Engineer: The target is a bacterial PIN domain-containing protein: MNHTPYPVVLDACVLYPSFLRDLLIRLGLTGLYQPKWSAIIENEWQRHLLANRTDLTEDQIQRTAMLMNKAVPDAMVTGFEPLIDSIDLPDVDDRHVAAAAVRSNAEIIVTFNLKDFLAPALDAFGIEALHPDDFG

The starting binder is a nanobody, numbered sequentially: DVQLVESGGGVVQPGGSLRLSCVASGYSVGALLVGWYRQAPGKEREKVAHIDPGGNTDYADSAKGRFTISRDESKNTVYLQMNSLRPEDTAAYYCRALRFSRPGDYWGQGTLVTVSS

In silico complex, binder last:
Amino acid sequence: MNHTPYPVVLDACVLYPSFLRDLLIRLGLTGLYQPKWSAIIENEWQRHLLANRTDLTEDQIQRTAMLMNKAVPDAMVTGFEPLIDSIDLPDVDDRHVAAAAVRSNAEIIVTFNLKDFLAPALDAFGIEALHPDDFG
Amino acid sequence: DVQLVESGGGVVQPGGSLRLSCVASGYSVGALLVGWYRQAPGKEREKVAHIDPGGNTDYADSAKGRFTISRDESKNTVYLQMNSLRPEDTAAYYCRALRFSRPGDYWGQGTLVTVSS
């Protein structure tokens, strides 16, 4: 039986914790879904690691991102930036996540920040935000 | 905007316990990187503990084994359980939160902890 795995955008807050990041990537590699992220999402979790994890160096953080993209070469979403201003989310700083979901035809955003993604505009695109516990 | 309100400070004897609370509003605490910091008179503010959205915790050496940071998402609250308190734990304790999608941080007003015999 053929079941095409669907794209899922992973928000920065679910990629920040190393155990959860590794679990989500491993699940994608099994073919259960197609992980998606963007350069903006990468920059968000990387900068917070660098600022708040004094045990981690910039080189280690950059190597982690490189290995993620090598493991999931189709995850990087590009070309979504023109969509950002058209996404009617109340928090403008979260619009890029939804824009990446629209660009990649994702129906799910995995995030801890569910309230910010319950806008009617996302319902119109058929996009649902899920907590990682509910996704897996 | 995230707003943080600390409570639970007070005066306790050495060896005693206190539980600090940090109630967040305006944002889900489960999506924040939240930490406790403290500042004793005449000293720099220092990290005590952090909890990330995945529930991973990190502690300063002075806090390990005595303090526990935890989160209750149903109350939008982060706690610092402080056991085996010592006079050197006397400080103003501050809650700090960070959003991933926005630079900058948010601070509470602080709550005073005094450990004295």
């Amino acid at each position: 039986m053929n079941h095409t795995p669907y794209p899922v955008v992973l928000d920065a807050c679910v990629l920040y914790p190393s155990f959860l990041r590794d679990l989500l990537i491993r699940l994608g590699l099994t073919g259960l879904y197609q992980p998606k992220w963007s350069a903006i999402i990468e920059n968000e979790w990387q900068r917070h690691l660098l600022a708040n994890r004094t045990d981690l160096t910039e080189d280690q953080i950059q190597r982690t991102a490189m290995l993620m993209n090598k493991a999931v070469p189709d995850a990087m979403v590009t070309g979504f930036e023109p969509l950002i201003d058209s996404i009617d989310l109340p928090d403008v700083d979260d619009r890029h996540v939804a824009a990446a979901a629209v660009r990649s035809n994702a129906e799910i955003i995995v995030t801890f920040n569910l309230k910010d993604f319950l806008a009617p505009a996302l319902d119109a695109f058929g996009i649902e935000a899920l907590h990682p516990d509910d996704f897996g | 905007d995230v707003q943080l309100v600390e409570s639970g400070g007070g005066v306790v004897q050495p060896g005693g316990s206190l539980r600090l609370s940090c109630v967040a509003s305006g944002y889900s605490v489960g999506a924040l990187l939240v930490g406790w910091y403290r500042q004793a008179p005449g000293k720099e503010r220092e990290k005590v503990a952090h909890i990330d959205p995945g529930g991973n915790t990190d502690y300063a050496d002075s806090a390990k084994g005595r303090f526990t940071i935890s989160r209750d998402e149903s109350k939008n609250t982060v706690y610092l359980q402080m056991n085996s308190l010592r006079p050197e734990d006397t400080a103003a304790y501050y809650c700090r939160a960070l959003r991933f999608s926005r630079p900058g941080d948010y601070w509470g007003q602080g709550t005073l902890v005094t450990v004295s015999s």

Analyst: All structures and effects here are computed by a prediction model, not measured, and real binding may differ.

Engineer: I only have budget for variants predicted to improve binding. Does the binder mutation glycine 54 to serine qualify?

Analyst: It doesn't; predicted binding is flat. In CDR2, glycine grazes the target's Pro17 and Phe112. Serine rests against Pro17 but adds no hydrogen bond. The starting design remains the template.

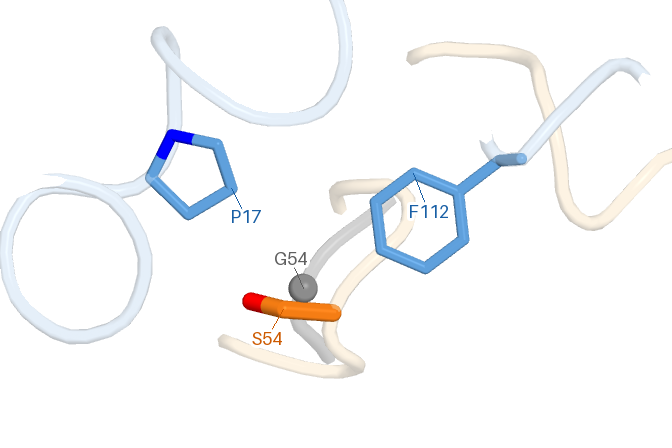
Glycine 54 (gray) to serine (orange), with target Pro17 and Phe112 (blue). Throughout, dashed lines are the polar contacts of just the one model drawn; a bond that most other predictions lack is treated as absent in the text.

Engineer: What's your verdict on asparagine 56 to glutamate: a help, a hindrance, or neither?

Analyst: A large predicted help. This CDR2 asparagine only brushes target Pro17. Glutamate lies against it and hydrogen bonds to Ser18 and the backbone of Ser18 and Phe19. Its longer reach and negative charge probably suit the exposed amides where this helix begins. Elsewhere, binder Tyr27 gains a hydrogen bond to target Asp116, while binder Phe100 loses a backbone bond to target Arg47. This becomes the template.

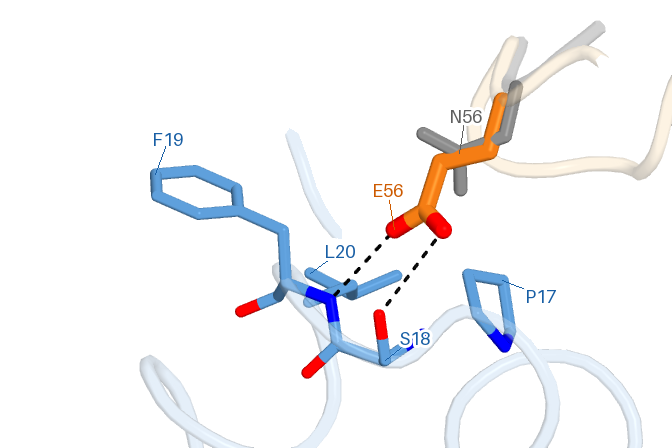
Asparagine 56 to glutamate, with target Pro17, Ser18, Phe19 and Leu20.

Engineer: Does leucine 33 to arginine compromise recognition of the target?

Analyst: Yes, severely, in the prediction. Leucine in CDR1 sits against the target's Tyr16 and Asn52. With arginine, no reliable bound arrangement emerges; a long, charged side chain may fit poorly there.

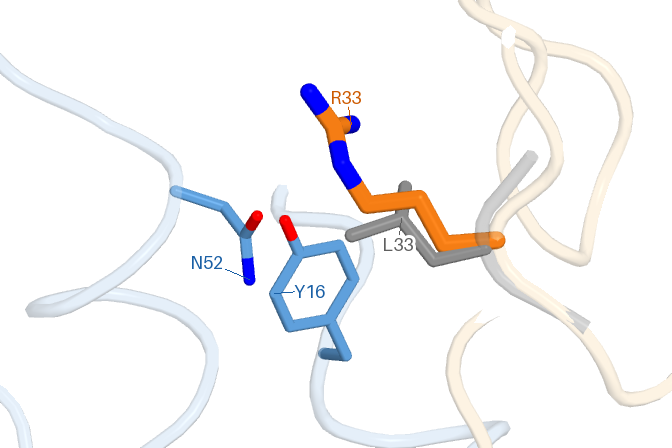
Leucine 33 to arginine, with target Tyr16 and Asn52.

Engineer: Does aspartate 52 to tyrosine qualify for my budget?

Analyst: It doesn't; predicted binding drops sharply. The CDR2 aspartate nestles against target Tyr16 and Pro17. The tyrosine variant can't be placed with confidence, perhaps because the ring needs too much room.

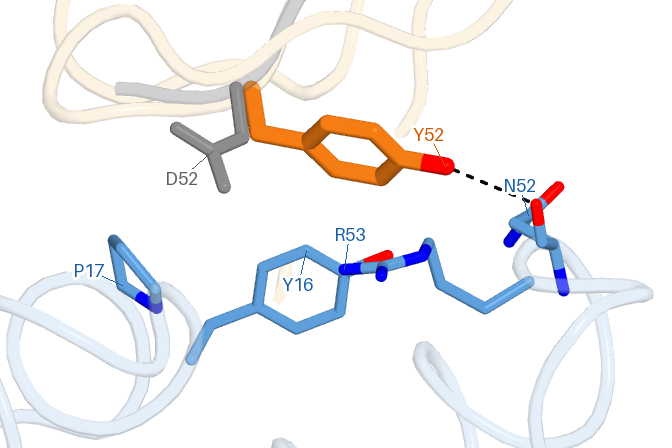
Aspartate 52 to tyrosine, with target Tyr16, Pro17, Asn52 and Arg53.

Engineer: Is leucine 33 to alanine a help, a hindrance, or neither?

Analyst: A major hindrance, as modelled. Alanine loses target Tyr16 and scarcely reaches Asn52, and binder Tyr27 loses its bond to Asp116. Binder His50, Glu56 and Leu98 gain contacts with target Tyr16, Phe19 and Asn52 respectively, but apparently cannot replace leucine's packing.

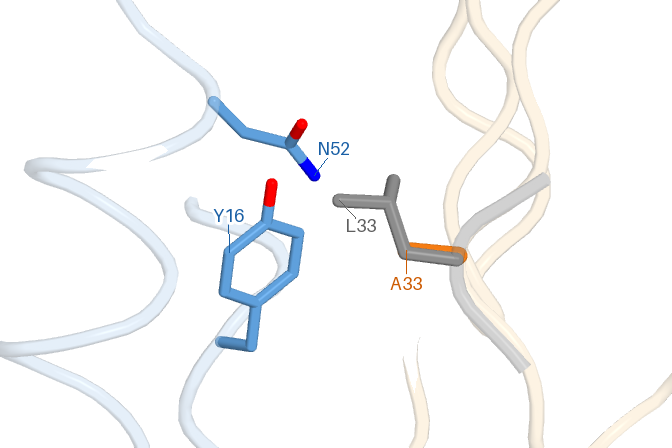
Leucine 33 to alanine, with target Tyr16 and Asn52.

Engineer: Does arginine 99 to threonine compromise recognition?

Analyst: Yes, predicted recognition suffers badly. This CDR3 arginine forms a salt bridge with target Asp91, and the threonine variant has no dependable placement. A short, neutral side chain presumably cannot serve this acidic patch.

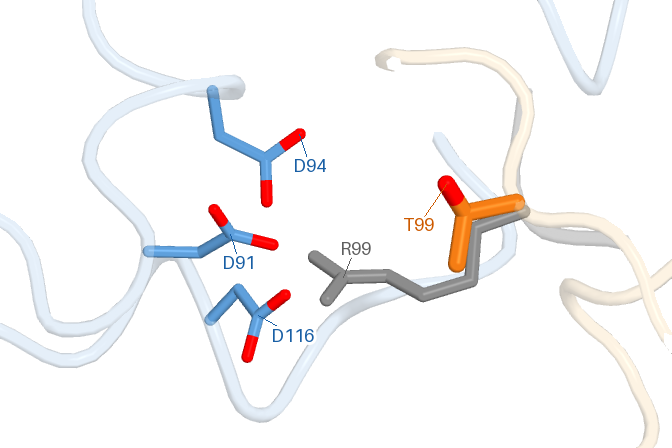
Arginine 99 to threonine, with target Asp91, Asp94 and Asp116.

Engineer: Would leucine 33 to phenylalanine earn a place in the budget?

Analyst: No; expected binding falls steeply. Leucine's fit against target Tyr16 and Asn52 gives way to an uncertain complex. Taken with arginine and alanine, this suggests that size and shape matter here, beyond being hydrophobic.

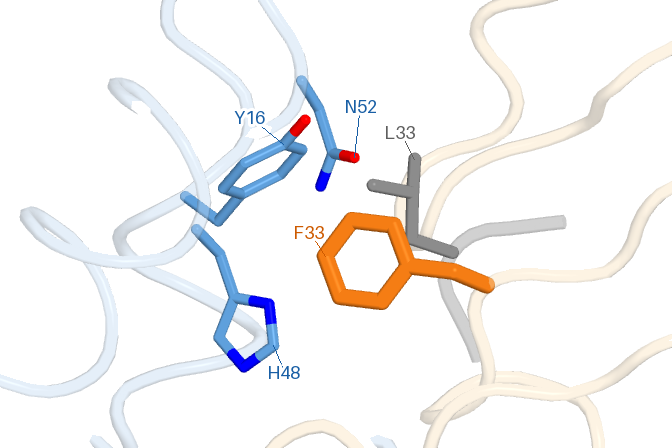
Leucine 33 to phenylalanine, with target Tyr16, His48 and Asn52.

Engineer: Your verdict on aspartate 58 to phenylalanine?

Analyst: Neither help nor hindrance, by prediction. The CDR2 aspartate sits near a like charge, target Asp55. Phenylalanine removes that pairing and leans on target Arg53 and Asp55, but a ring may gain little from such a polar loop. The template keeps aspartate.

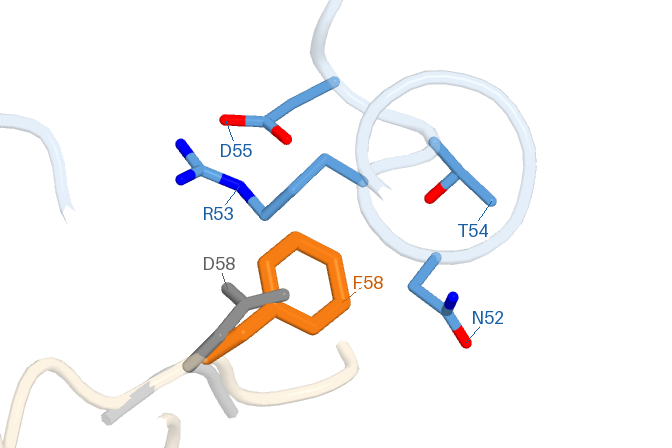
Aspartate 58 to phenylalanine, with target Asn52, Arg53, Thr54 and Asp55.

Engineer: Does phenylalanine 100 to tyrosine compromise recognition?

Analyst: Yes, heavily, in the model. Both rings at this CDR3 position press against target Cys13, Tyr16 and His48, and both residues keep a backbone hydrogen bond to His48. The contacts don't explain the loss, though the hydroxyl may be awkward to bury.

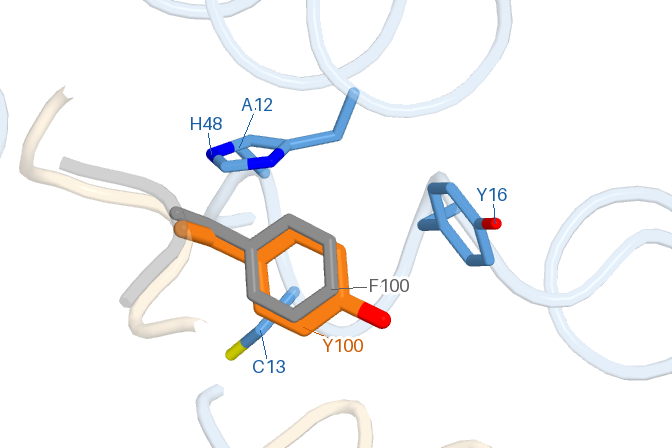
Phenylalanine 100 to tyrosine, with target Ala12, Cys13, Tyr16 and His48.

Engineer: Does arginine 96 to leucine qualify?

Analyst: It doesn't; predicted binding goes far down. Arginine, at the base of CDR3, hydrogen bonds to target Asn52. Leucine makes no lasting target contact, probably lacking both the reach and a donor group.

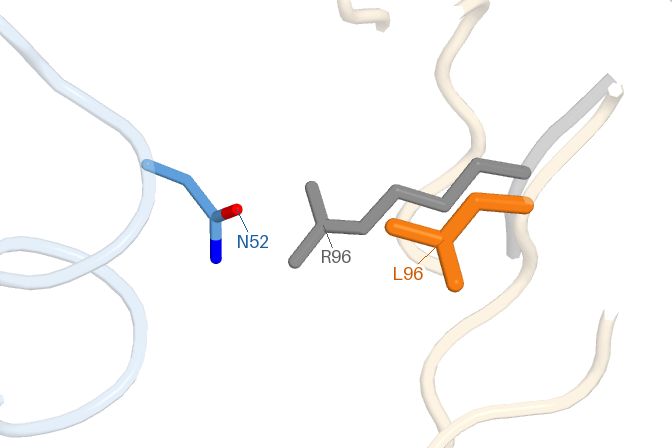
Arginine 96 to leucine, with target Asn52.

Engineer: Take leucine 33 to proline, leucine 98 to phenylalanine and phenylalanine 100 to tyrosine together: help, hindrance, or neither?

Analyst: A large predicted hindrance. In the template these residues cover target Cys13, Tyr16, His48 and Asn52, with binder Leu98 against His48. The variant yields no trustworthy complex. Tyr100 is already costly alone, so the other mutations' effects remain unknown.

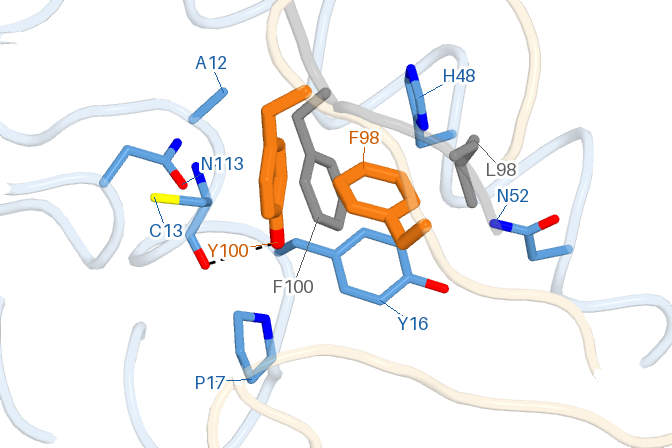
Phenylalanine 100 to tyrosine and leucine 98 to phenylalanine, with target residues including Cys13, Tyr16, His48 and Asn52.

Engineer: Does tyrosine 27 to arginine compromise recognition?

Analyst: No, predicted recognition improves. The CDR1 tyrosine touches target Asn113 and hydrogen bonds to it and Asp116. Arginine forms a salt bridge with Asp116, which plausibly outweighs lying against the like-charged target Lys115. Binder Gly26 gains a backbone bond to Lys115, and binder Asp58 a salt bridge with target Arg53. Binder Ala31 and Arg102 let go of target Asn113 and Asp93, respectively. This is the new template.

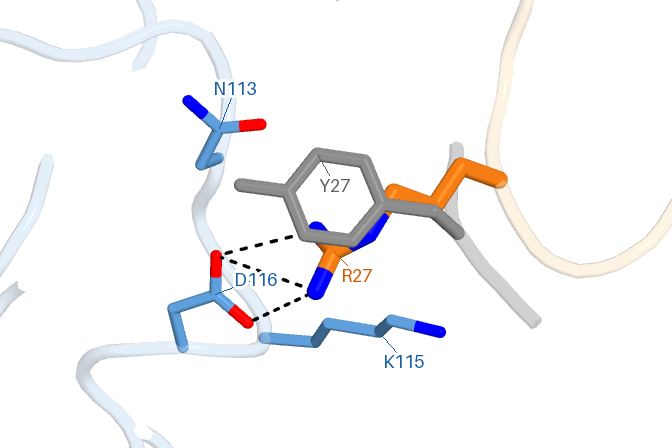
Tyrosine 27 to arginine, with target Asn113, Lys115 and Asp116.

Engineer: Does combining aspartate 52 to glycine, proline 53 to glycine and phenylalanine 100 to isoleucine qualify?

Analyst: It doesn't; modelled binding is much weaker. Gly52 loses target Tyr16 and Pro17, and Gly53 only skims Phe112, where proline packed. Ile100 keeps target Cys13 and Tyr16 but loses His48. Two glycines may also loosen CDR2, but no single mutation can be blamed.

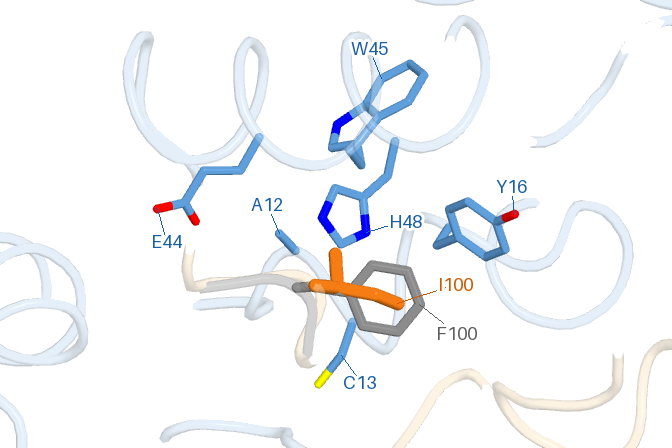
Phenylalanine 100 to isoleucine, with target residues including Cys13, Tyr16 and His48.

Engineer: Your verdict on glycine 26 to alanine, proline 53 to isoleucine and arginine 99 to glutamine together?

Analyst: A serious hindrance, as computed. In the template, Gly26 bonds to target Lys115, Pro53 rests on Phe112, and Arg99 now bridges Asp91, Asp94 and Asp116. The variant finds no convincing placement. Losing that charge is a plausible cause, given the threonine trial, but it isn't isolated here.

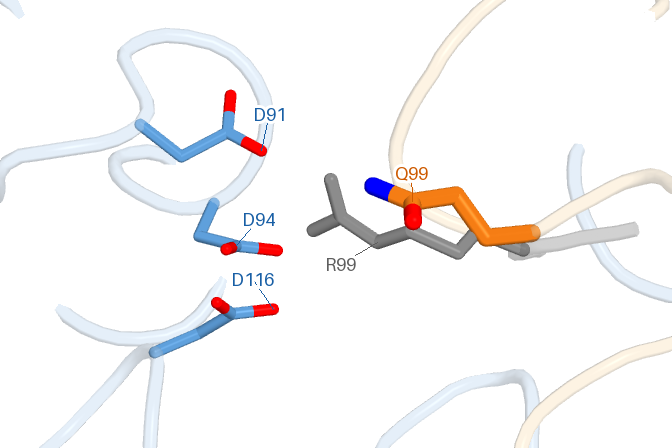
Arginine 99 to glutamine, with target Asp91, Asp94 and Asp116.

Engineer: Do arginine 102 to serine, proline 103 to aspartate and glycine 104 to asparagine together compromise recognition?

Analyst: No, recognition is predicted to improve. In CDR3, position 102 trades a salt bridge with target Asp91 for a backbone hydrogen bond to His48. Pro103 hardly meets target Asp93, whereas Asp103 forms a salt bridge with target Arg47. Neither residue at 104 makes a stable contact. Binder Arg27 leaves Lys115 and picks up Asp91. Charges may be better matched overall, but the credit belongs to the set, and all three enter the template.

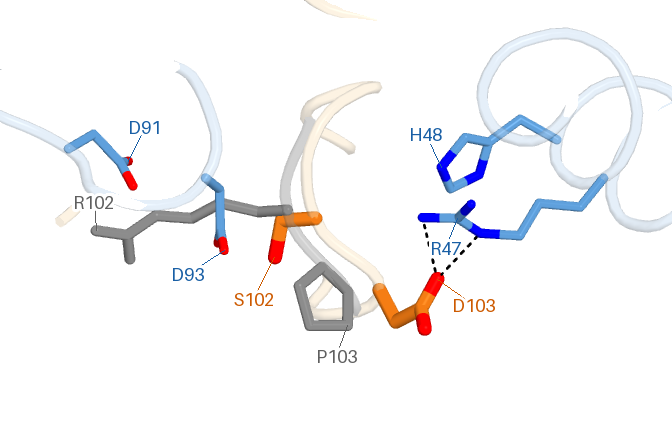
Arginine 102 to serine and proline 103 to aspartate, with target Arg47, His48, Asp91 and Asp93.

Engineer: Does phenylalanine 100 to alanine qualify for the budget?

Analyst: It doesn't; predicted binding falls a long way. Alanine still touches target Cys13 and Tyr16 and keeps the backbone bond, but no longer packs against His48. Binder Leu33 loses target Asn52, and binder Ser101 loses Asp93 and Asp94. The ring probably fills this site and steadies its neighbours.

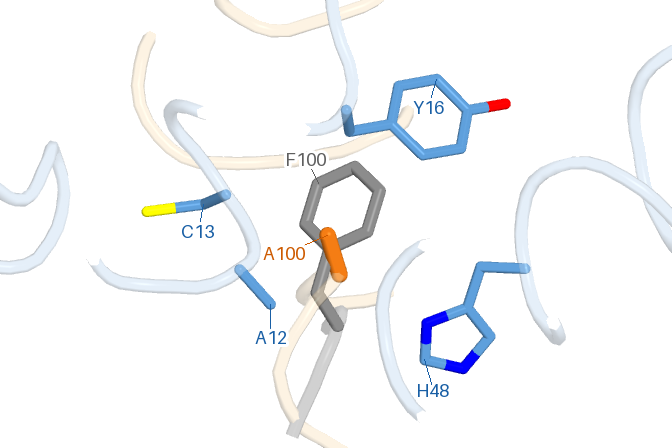
Phenylalanine 100 to alanine, with target Ala12, Cys13, Tyr16 and His48.

Engineer: Which design comes out best overall?

Analyst: The template carrying Arg27, Glu56, Ser102, Asp103 and Asn104, predicted to bind far better than the start, with a confidently modelled interface: DVQLVESGGGVVQPGGSLRLSCVASGRSVGALLVGWYRQAPGKEREKVAHIDPGGETDYADSAKGRFTISRDESKNTVYLQMNSLRPEDTAAYYCRALRFSSDNDYWGQGTLVTVSS

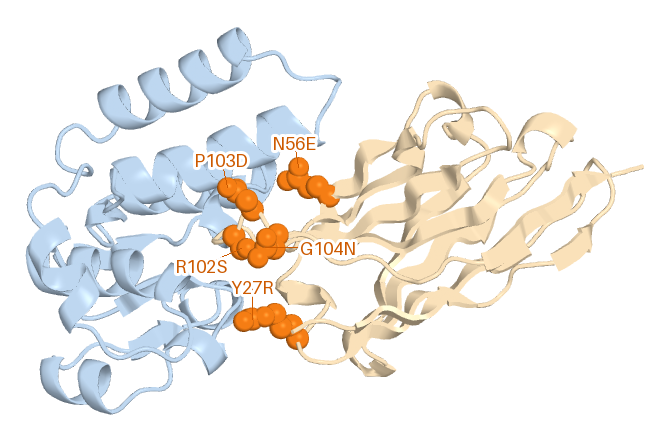
The final complex, with target pale blue, binder pale orange and side chains that differ from the start as orange spheres.

Engineer: So what does this target want from a binder?

Analyst: The predictions favor a closely fitted core: binder Phe100 against target Cys13, Tyr16 and His48, Leu33 against Tyr16 and Asn52, and compact Asp52 beside Tyr16 and Pro17.

Around it, they favor long polar side chains. Binder Glu56 meets the target backbone at Ser18 and Phe19, Arg96 donates a hydrogen bond to Asn52, and Arg27 and Arg99 engage the acidic patch around Asp91 and Asp116. Binder Asp103 opposite target Arg47 also fits, though it is supported only alongside its two neighbouring mutations.

They disfavor shrinking or enlarging binder residues 33 and 100, even by a hydroxyl at 100, putting a bulky ring at 52, and replacing the arginines at 96 or 99 with shorter, neutral residues. Extra packing at 54 or 58 brings no predicted gain.